The target was a TOBE-like domain-containing protein from Comamonadaceae.

Target sequence: MADFVGKVNRLDAVAEGGHWFRCGDKRLQCVPGAGTEFRPGSAVSLYLRPEDRVVGAAVQDDPLQCAGTVRHIEFLGGNCLAEIDVDGLGGQPLQLQYSLNQMDEFGVREGTRVRFALRADRLRVFAAGAAA

Starting minibinder: SMEEKAREYLRAFLRAGPNADEAYLRLSDELSREEERRLAGASSPEERARIRREYSERVLLLPEAFREAARRRRAQ

A model of the two together, with the target as the first chain:
Amino acid sequence: MADFVGKVNRLDAVAEGGHWFRCGDKRLQCVPGAGTEFRPGSAVSLYLRPEDRVVGAAVQDDPLQCAGTVRHIEFLGGNCLAEIDVDGLGGQPLQLQYSLNQMDEFGVREGTRVRFALRADRLRVFAAGAAA
Amino acid sequence: SMEEKAREYLRAFLRAGPNADEAYLRLSDELSREEERRLAGASSPEERARIRREYSERVLLLPEAFREAARRRRAQ
């Protein structure tokens, strides 16, 4: 049995109606399962796997670009988990997965700035406390 | 049709140029309001589910169109 379960990010957020959720100063779009199920003002948890992000050149074209500073790196063998202090995310850290090649290409090290985007089709939303 | 909507969004982002970020938020908010109006008129759970699926598909057209508009501007 594979006991190593993939890491997941959990972000505290507030529904703003439709597919929009506010996390700190950022509005994030979460499409699957979100719709109009959450009334504006509802407290929610957003979940995202560290690999469900856009990195590299494609980020420049993404409407929901993010930037942040690498705070810590955990090596996982063929890749890493980088803990990012994300600009405007209300102090909530985000873990992103980088392959070794991506680490070299983007210079991913503690203290470096990284740019990325989150995938609206991969974010999942649940009522606050429901996923525990 | 979804193709017609996608082209409409692409044109909107191309026309917005440097204001494309604001256009994105505006169009997204418009879709949310439209969805709410449609759901308010729905008479069954099945109709509500259909409306939600339609608007999920429409919302995902926005980032695709935005990215395409950005790629075209960059290629100029």

No experimental measurements were involved: the structures and the effects on binding were all computational predictions.

The first variant was S56→V + P63→K, both in helix 3 of the binder. S56 had grazed target H19 and V31, and the binder's P63 had rested against the target's own P63. For this binder, the pair was predicted to hinder binding severely. No reliable docking emerged, so neither mutation could be singled out, and the starting design remained the parent sequence.

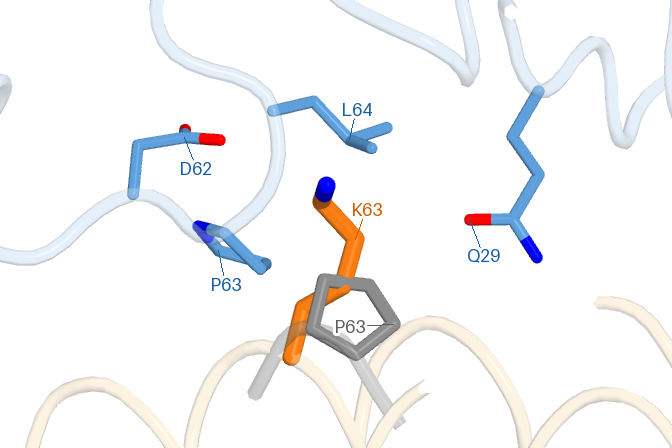
Binder P63→K, with the old side chain in gray, the new one in orange, and target Q29, D62, P63 and L64 in blue. Each close-up shows one of several predicted models, with close polar atoms joined by dashes; only those that persist from model to model count as bonds in the text.

Next came D21→H + Y24→F in helix 2. D21 had made no lasting contact, while Y24 had lain against target W20, Q29 and P63 and hydrogen-bonded to Q29. The model expected binding to rise, and this became the parent sequence. H21 sat against target P63 and hydrogen-bonded to its backbone, and F24 nestled among target W20, P63 and L64. Binder S28 lost its hydrogen bonds to target W20 and Q29. A backbone anchor and a more hydrophobic cluster may have outweighed the lost polar contacts, though this variant alone could not divide the credit.

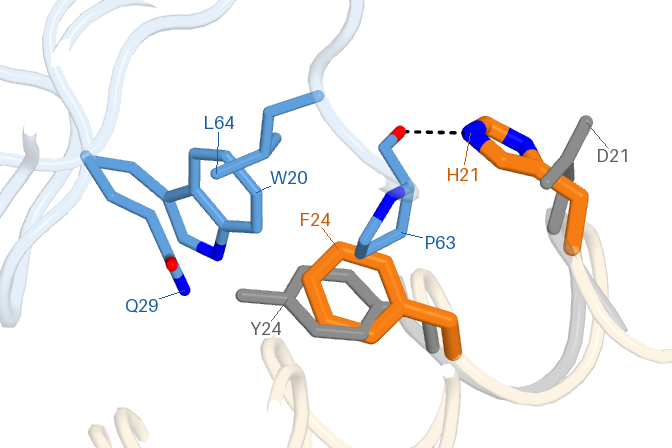
Binder D21→H + Y24→F beside target W20, Q29, P63 and L64.

S32→K + S56→N replaced two lightly engaged serines: S32 in helix 2 had skimmed target G17 through W20, and S56 had brushed target H19 and V31. Against the parent sequence, predicted binding was much weaker, and the pair was dropped. The binder had no dependable placement. Either longer side chain might have crowded the target loops.

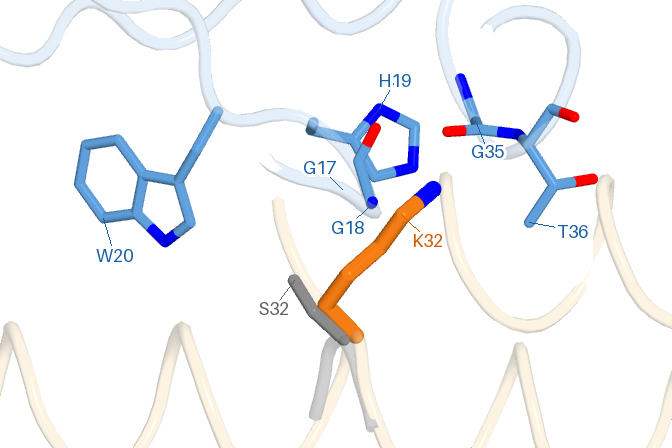
Binder S32→K, superimposed on the parent's pose, with target G17, G18, H19, W20, G35 and T36.

R74→W changed the end of helix 3, where the arginine had leaned on target Q60 and formed a salt bridge with target D61. The computed strength of binding shrank sharply, so arginine stayed. Tryptophan still reached Q60, and binder V59 picked up target V31, but the salt bridge was gone. Bulk was apparently no substitute for positive charge beside this acidic stretch.

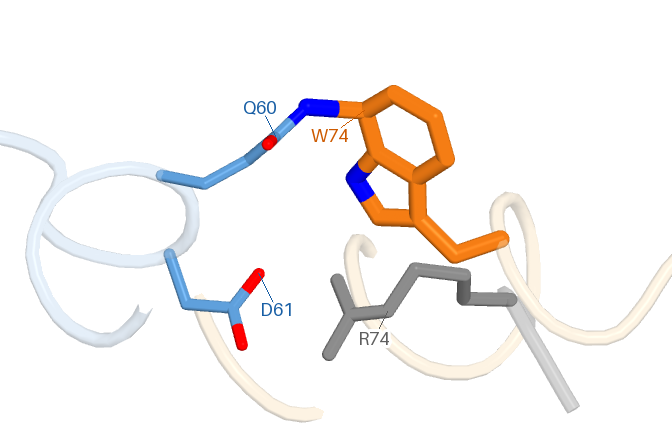
Binder R74→W next to target Q60 and D61.

The S28→D + L60→F variant was built from the same parent, in which S28 of helix 2 had touched target W20 and L60 of helix 3 had touched target V31. It was predicted to be by far the weaker binder and was set aside. The model could not settle on a complex. A carboxylate against the indole or an oversized ring against the valine could each have been responsible.

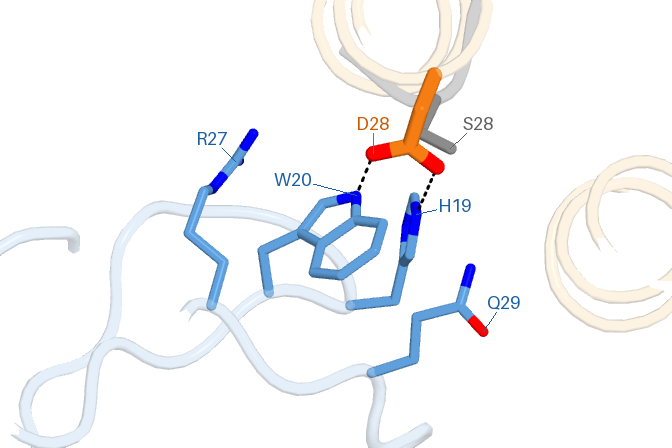
Binder S28→D with target H19, W20, R27 and Q29.

E36→M altered a helix 2 glutamate that had made only glancing contact with target G17, G18 and P40. For this binder, the mutation was predicted to help binding, and it was carried forward. Methionine settled against target P40. A flexible, nonpolar side chain probably suited the proline ring better than a carboxylate, which is costly to strip of water.

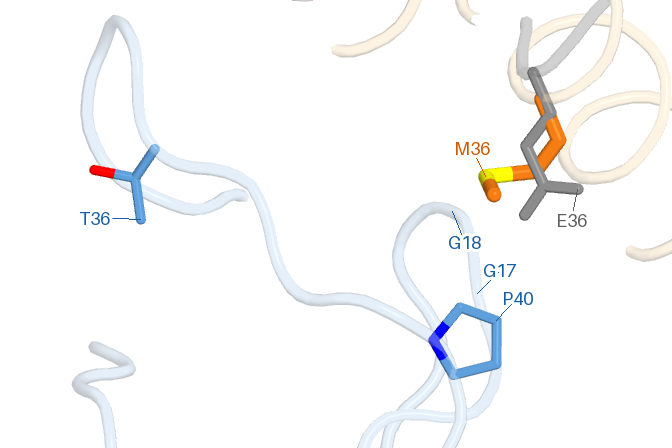
Binder E36→M near target G17, G18, T36 and P40.

L60→A shortened the leucine that had rested on target V31. The model expected binding to fall, and leucine was retained. Alanine scarcely reached V31, and the surrounding contacts shifted. Binder R52 traded a backbone hydrogen bond with target T36 for a salt bridge with target E37, binder S56 bonded to the backbone of V31, and binder V59 met target Q29, while the binder and target prolines at 63 parted. The gains seemingly did not repay the lost hydrophobic packing.

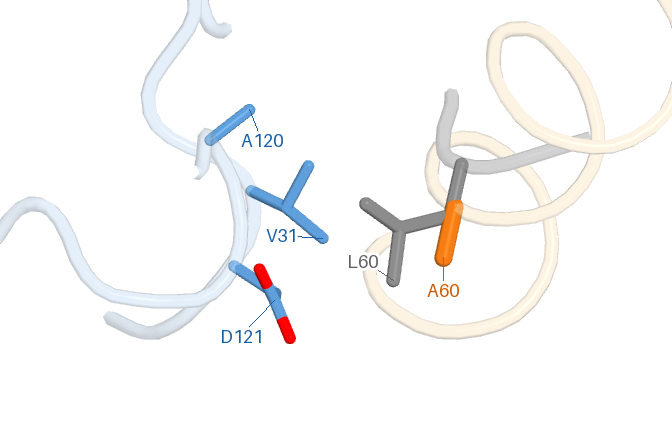
Binder L60→A facing target V31, A120 and D121.

A70→R lengthened a helix 3 residue that had sat against target D61. Compared with the parent sequence, modelled binding was weaker, so alanine stayed. The arginine kept the D61 contact and hydrogen-bonded to the backbone of target Q60, but formed no salt bridge. These contacts did not explain the decline, though repulsion from nearby binder R67 and R74 was one possibility.

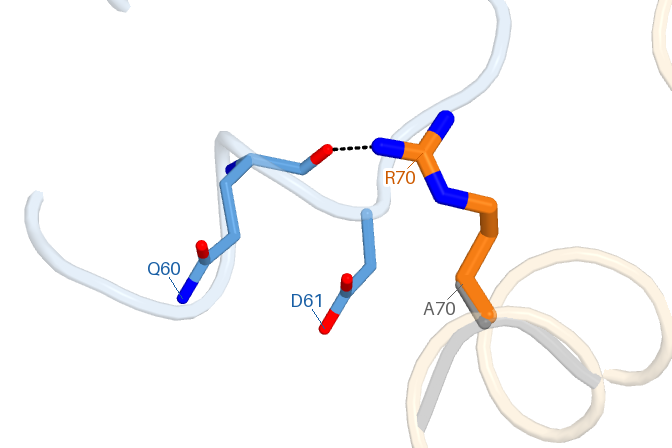
Binder A70→R alongside target Q60 and D61.

S28→F put an aromatic ring where the serine had met target W20. The predicted strength of binding shrank greatly, and the mutation was discarded. No convincing bound arrangement was found. Phenylalanine often stacks well with tryptophan, but helix 2 probably ran too close to W20 here to admit a ring.

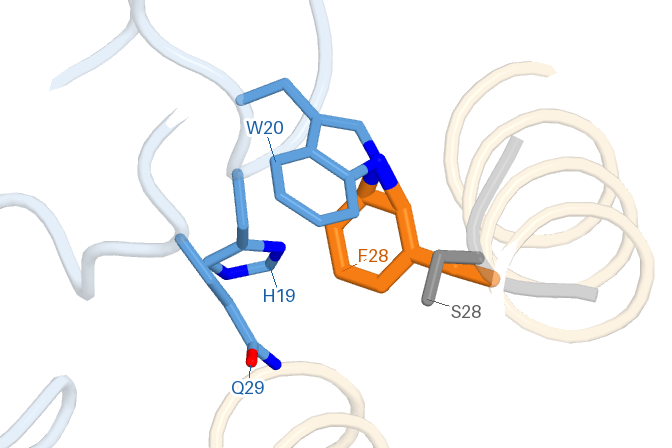
Binder S28→F with target H19, W20 and Q29.

The H21→D variant restored the starting aspartate in place of the histidine that had touched target P63 and bonded to its backbone. It was computed to be much the weaker binder, and histidine was kept. Aspartate again found no steady partner. Because binder F24 was still present, this reversal isolated a contribution from H21, most likely its ability to supply both a ring for packing and a hydrogen-bond donor.

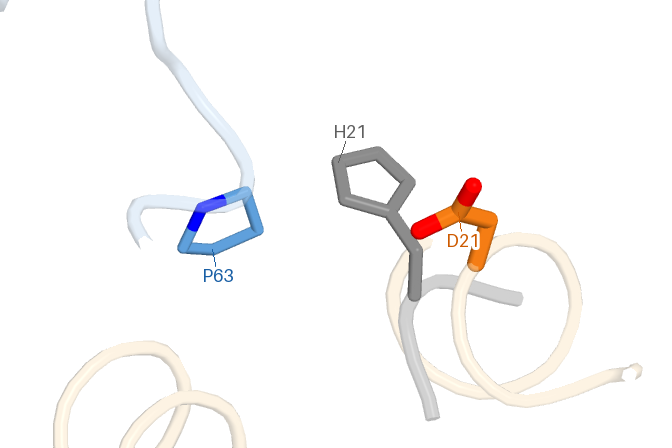
Binder H21→D beside target P63.

F24→L exchanged the ring lying among target W20, P63 and L64 for a smaller aliphatic group. For this binder, the mutation was predicted to hinder binding badly, and it was not adopted. The complex was too uncertain for its contacts to be read. In this parent, leucine may have covered too little of the hydrophobic patch to hold the binder in place.

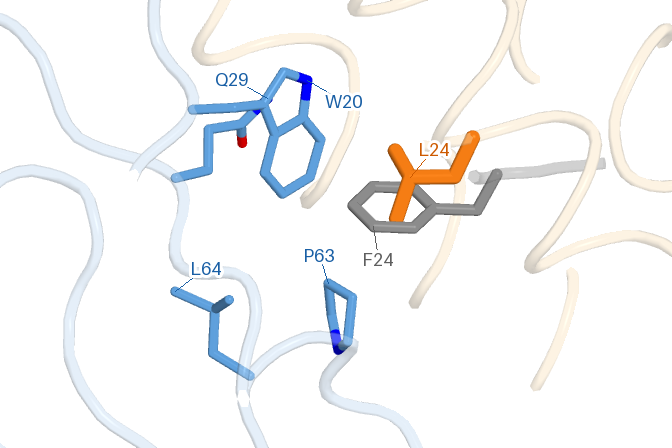
Binder F24→L among target W20, Q29, P63 and L64.

F66→L made the same substitution in helix 3, where the ring had covered target D61 and P63. The model expected binding to fall steeply, so phenylalanine stayed. Leucine touched only P63, and binder H21 and R52 lost their hydrogen bonds to the backbone of target P63 and T36, respectively. The broad ring probably helped seat the binder on this loop, supporting contacts beyond its own.

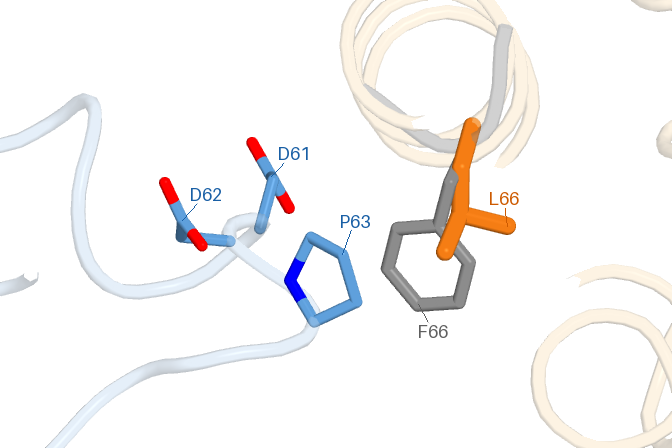
Binder F66→L with target D61, D62 and P63.

R48→I + Y55→H changed the earlier part of helix 3, where R48 had formed a salt bridge with target E37 and Y55 had just reached target H19. Relative to the parent sequence, predicted binding was far weaker, and neither mutation was kept. Isoleucine had no stable contact, and histidine remained marginal at H19. Binder R52 took up a salt bridge with E37, and binder V59 gained target Q29. Losing the charge of R48 was a plausible cause, but with E37 paired again and two mutations present, the explanation was uncertain.

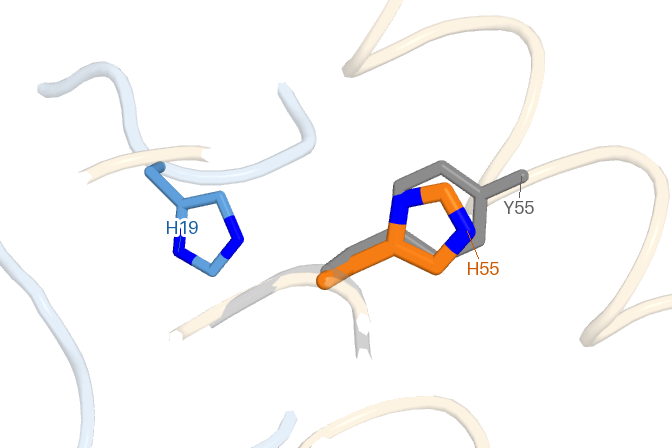
Binder Y55→H next to target H19.

P63→H replaced the binder's helix 3 proline, which had lain against target P63. The predicted strength of binding grew, and this variant became the parent sequence. Histidine preserved that contact and added a hydrogen bond to target Q29, while binder F66 gained target D62 and binder R71 gained target D61. The new bond probably helped, and removing a proline from within the helix may also have let its later turns sit closer to the target.

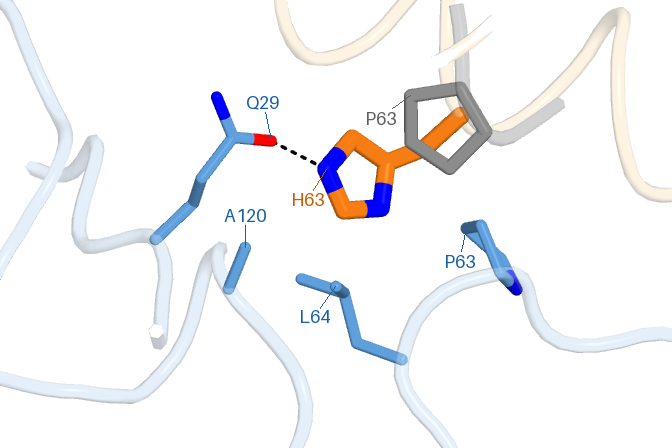
Binder P63→H with target Q29, P63, L64 and A120.

The F24→L variant was then built from this new parent, where F24 still contacted target W20, P63 and L64. It was predicted to be neither appreciably stronger nor weaker, and phenylalanine was retained. Leucine held only target P63. Binder H21 lost its packing there, and binder F66 and R67 came away from target D61. In exchange, binder S28 hydrogen-bonded to target Q29, binder H63 pressed against Q29, and binder R52 bonded to the backbone of target G18. H63 was the only difference from the earlier leucine variant, so it apparently steadied the interface enough to tolerate the smaller side chain.

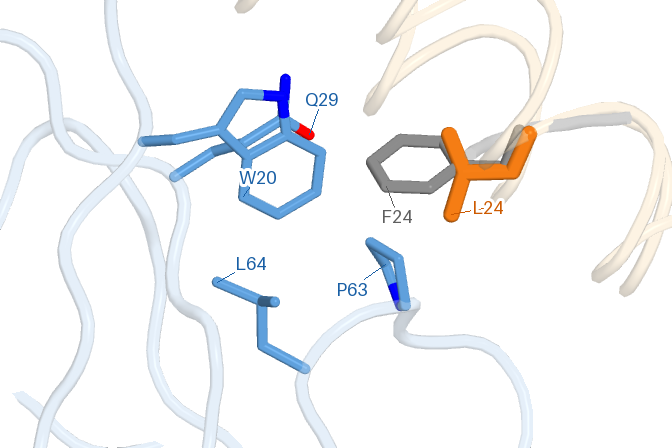
Binder F24→L shown with target W20, Q29, P63 and L64.

F24→Y returned the hydroxyl to the ring that sat among target W20, P63 and L64. For this binder, it was predicted to hinder binding and was left out. Tyrosine kept the same neighbors without recovering its original hydrogen bond to target Q29, and binder R52 lost contact with target E37. An unpartnered hydroxyl in a hydrophobic patch likely carried a desolvation cost.

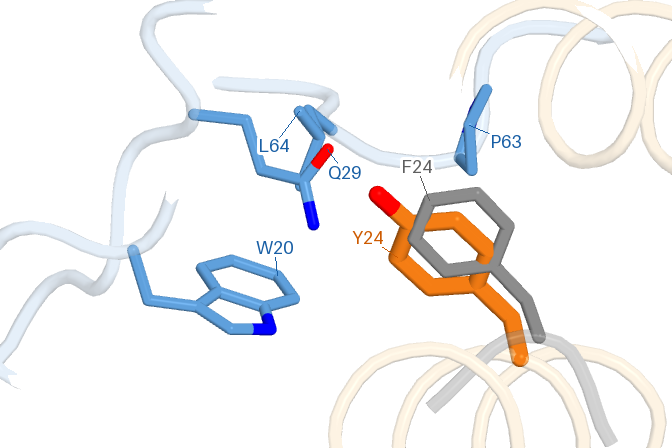
Binder F24→Y amid target W20, Q29, P63 and L64.

L60→I moved the branch point of a side chain that had contacted target V31 and D121. The model expected binding to hold, and the parent sequence was unchanged. Isoleucine kept V31 but lost D121. Taken with the alanine result, this suggested that nonpolar bulk reaching V31 mattered more than its exact shape.

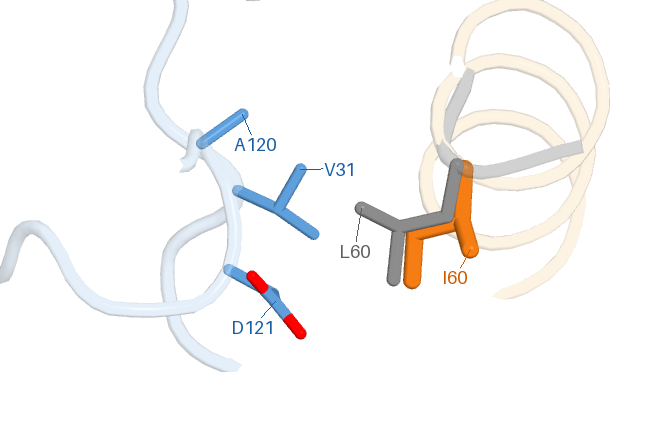
Binder L60→I facing target V31, A120 and D121.

S56→A removed the hydroxyl from a serine that, in this parent, hydrogen-bonded to target H19 and the backbone of target V31. Against the parent sequence, predicted binding was roughly equivalent, and serine stayed. Alanine only brushed those residues, while binder R52 gained a salt bridge with target E37. Either that bridge compensated, or the serine's bonds were perhaps worth little more than bonds to water.

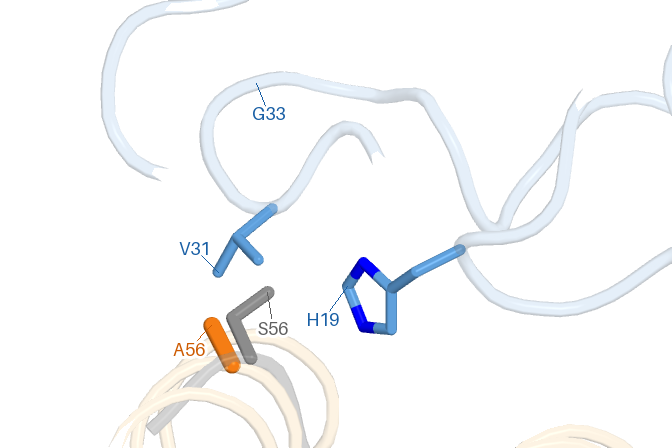
Binder S56→A near target H19, V31 and G33.

F24→K put a charged chain in place of the ring contacting target W20, P63 and L64. The modelled strength of binding shrank drastically, and the mutation was rejected. Lysine touched target P63 and hydrogen-bonded to target Q29, which also gained contacts with binder S28, V59 and H63. However, binder H21 lost its bond to the target backbone and binder F66 left target D61. Since leucine had also given up W20 and L64 in this parent at no clear cost, the likelier culprits were charge in a nonpolar patch and the loosened H21 anchor.

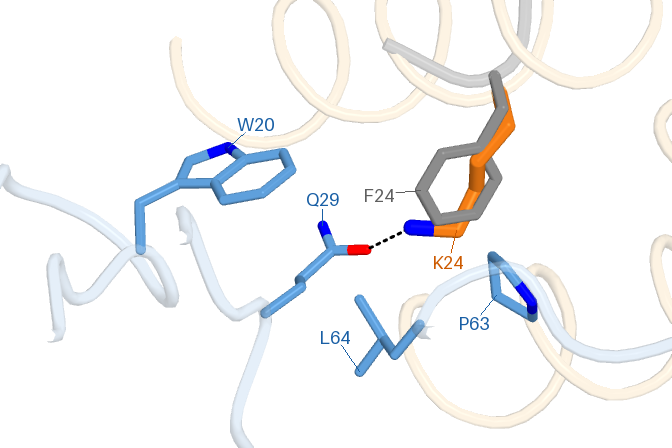
Binder F24→K with target W20, Q29, P63 and L64.

The best design overall carried D21→H + Y24→F + E36→M + P63→H. It was predicted to bind far better than the starting minibinder, with a confidently modelled interface.

Final sequence: SMEEKAREYLRAFLRAGPNAHEAFLRLSDELSREEMRRLAGASSPEERARIRREYSERVLLLHEAFREAARRRRAQ

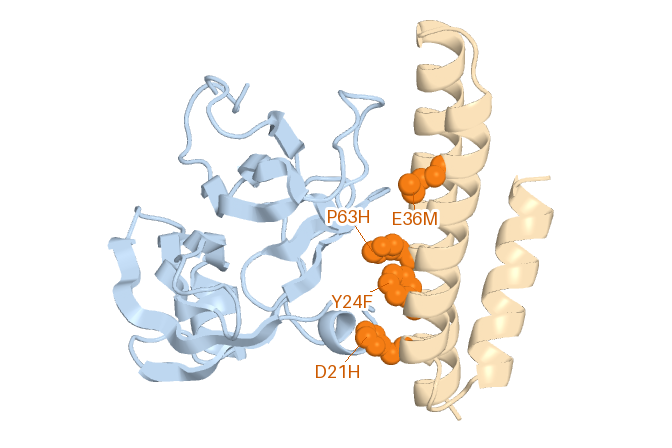
The whole final complex, with the target in pale blue, the binder in pale orange and the side chains that differ from the start as orange spheres.

The predictions favored a binder that surrounded target P63 with rings from two helices. That meant histidine at binder position 21 to bond to the target backbone, phenylalanine at 24 to span target W20, P63 and L64, histidine at 63 to reach target Q29, and phenylalanine at 66 to cover target D61 through P63. Aspartate at 21, tyrosine or lysine at 24, and leucine at 66 were disfavored, and leucine at 24 was tolerated only alongside binder H63.

Around that core, the predictions favored leucine or isoleucine over alanine at binder position 60, against target V31, and arginine at 74 to pair with target D61. Arginine at 48, opposite target E37, also looked worth keeping, although it was never changed alone. Methionine was preferred to glutamate at 36, even though its contact with target P40 was not among those of the final interface.

Small side chains were the safer choice where the helices ran close to the target: serine at binder position 28, serine or alanine at 56, and alanine at 70. Phenylalanine at 28 and arginine at 70 each lowered predicted binding despite seemingly complementary neighbors, while the evidence against larger residues at 32 and 56 came only from paired mutations.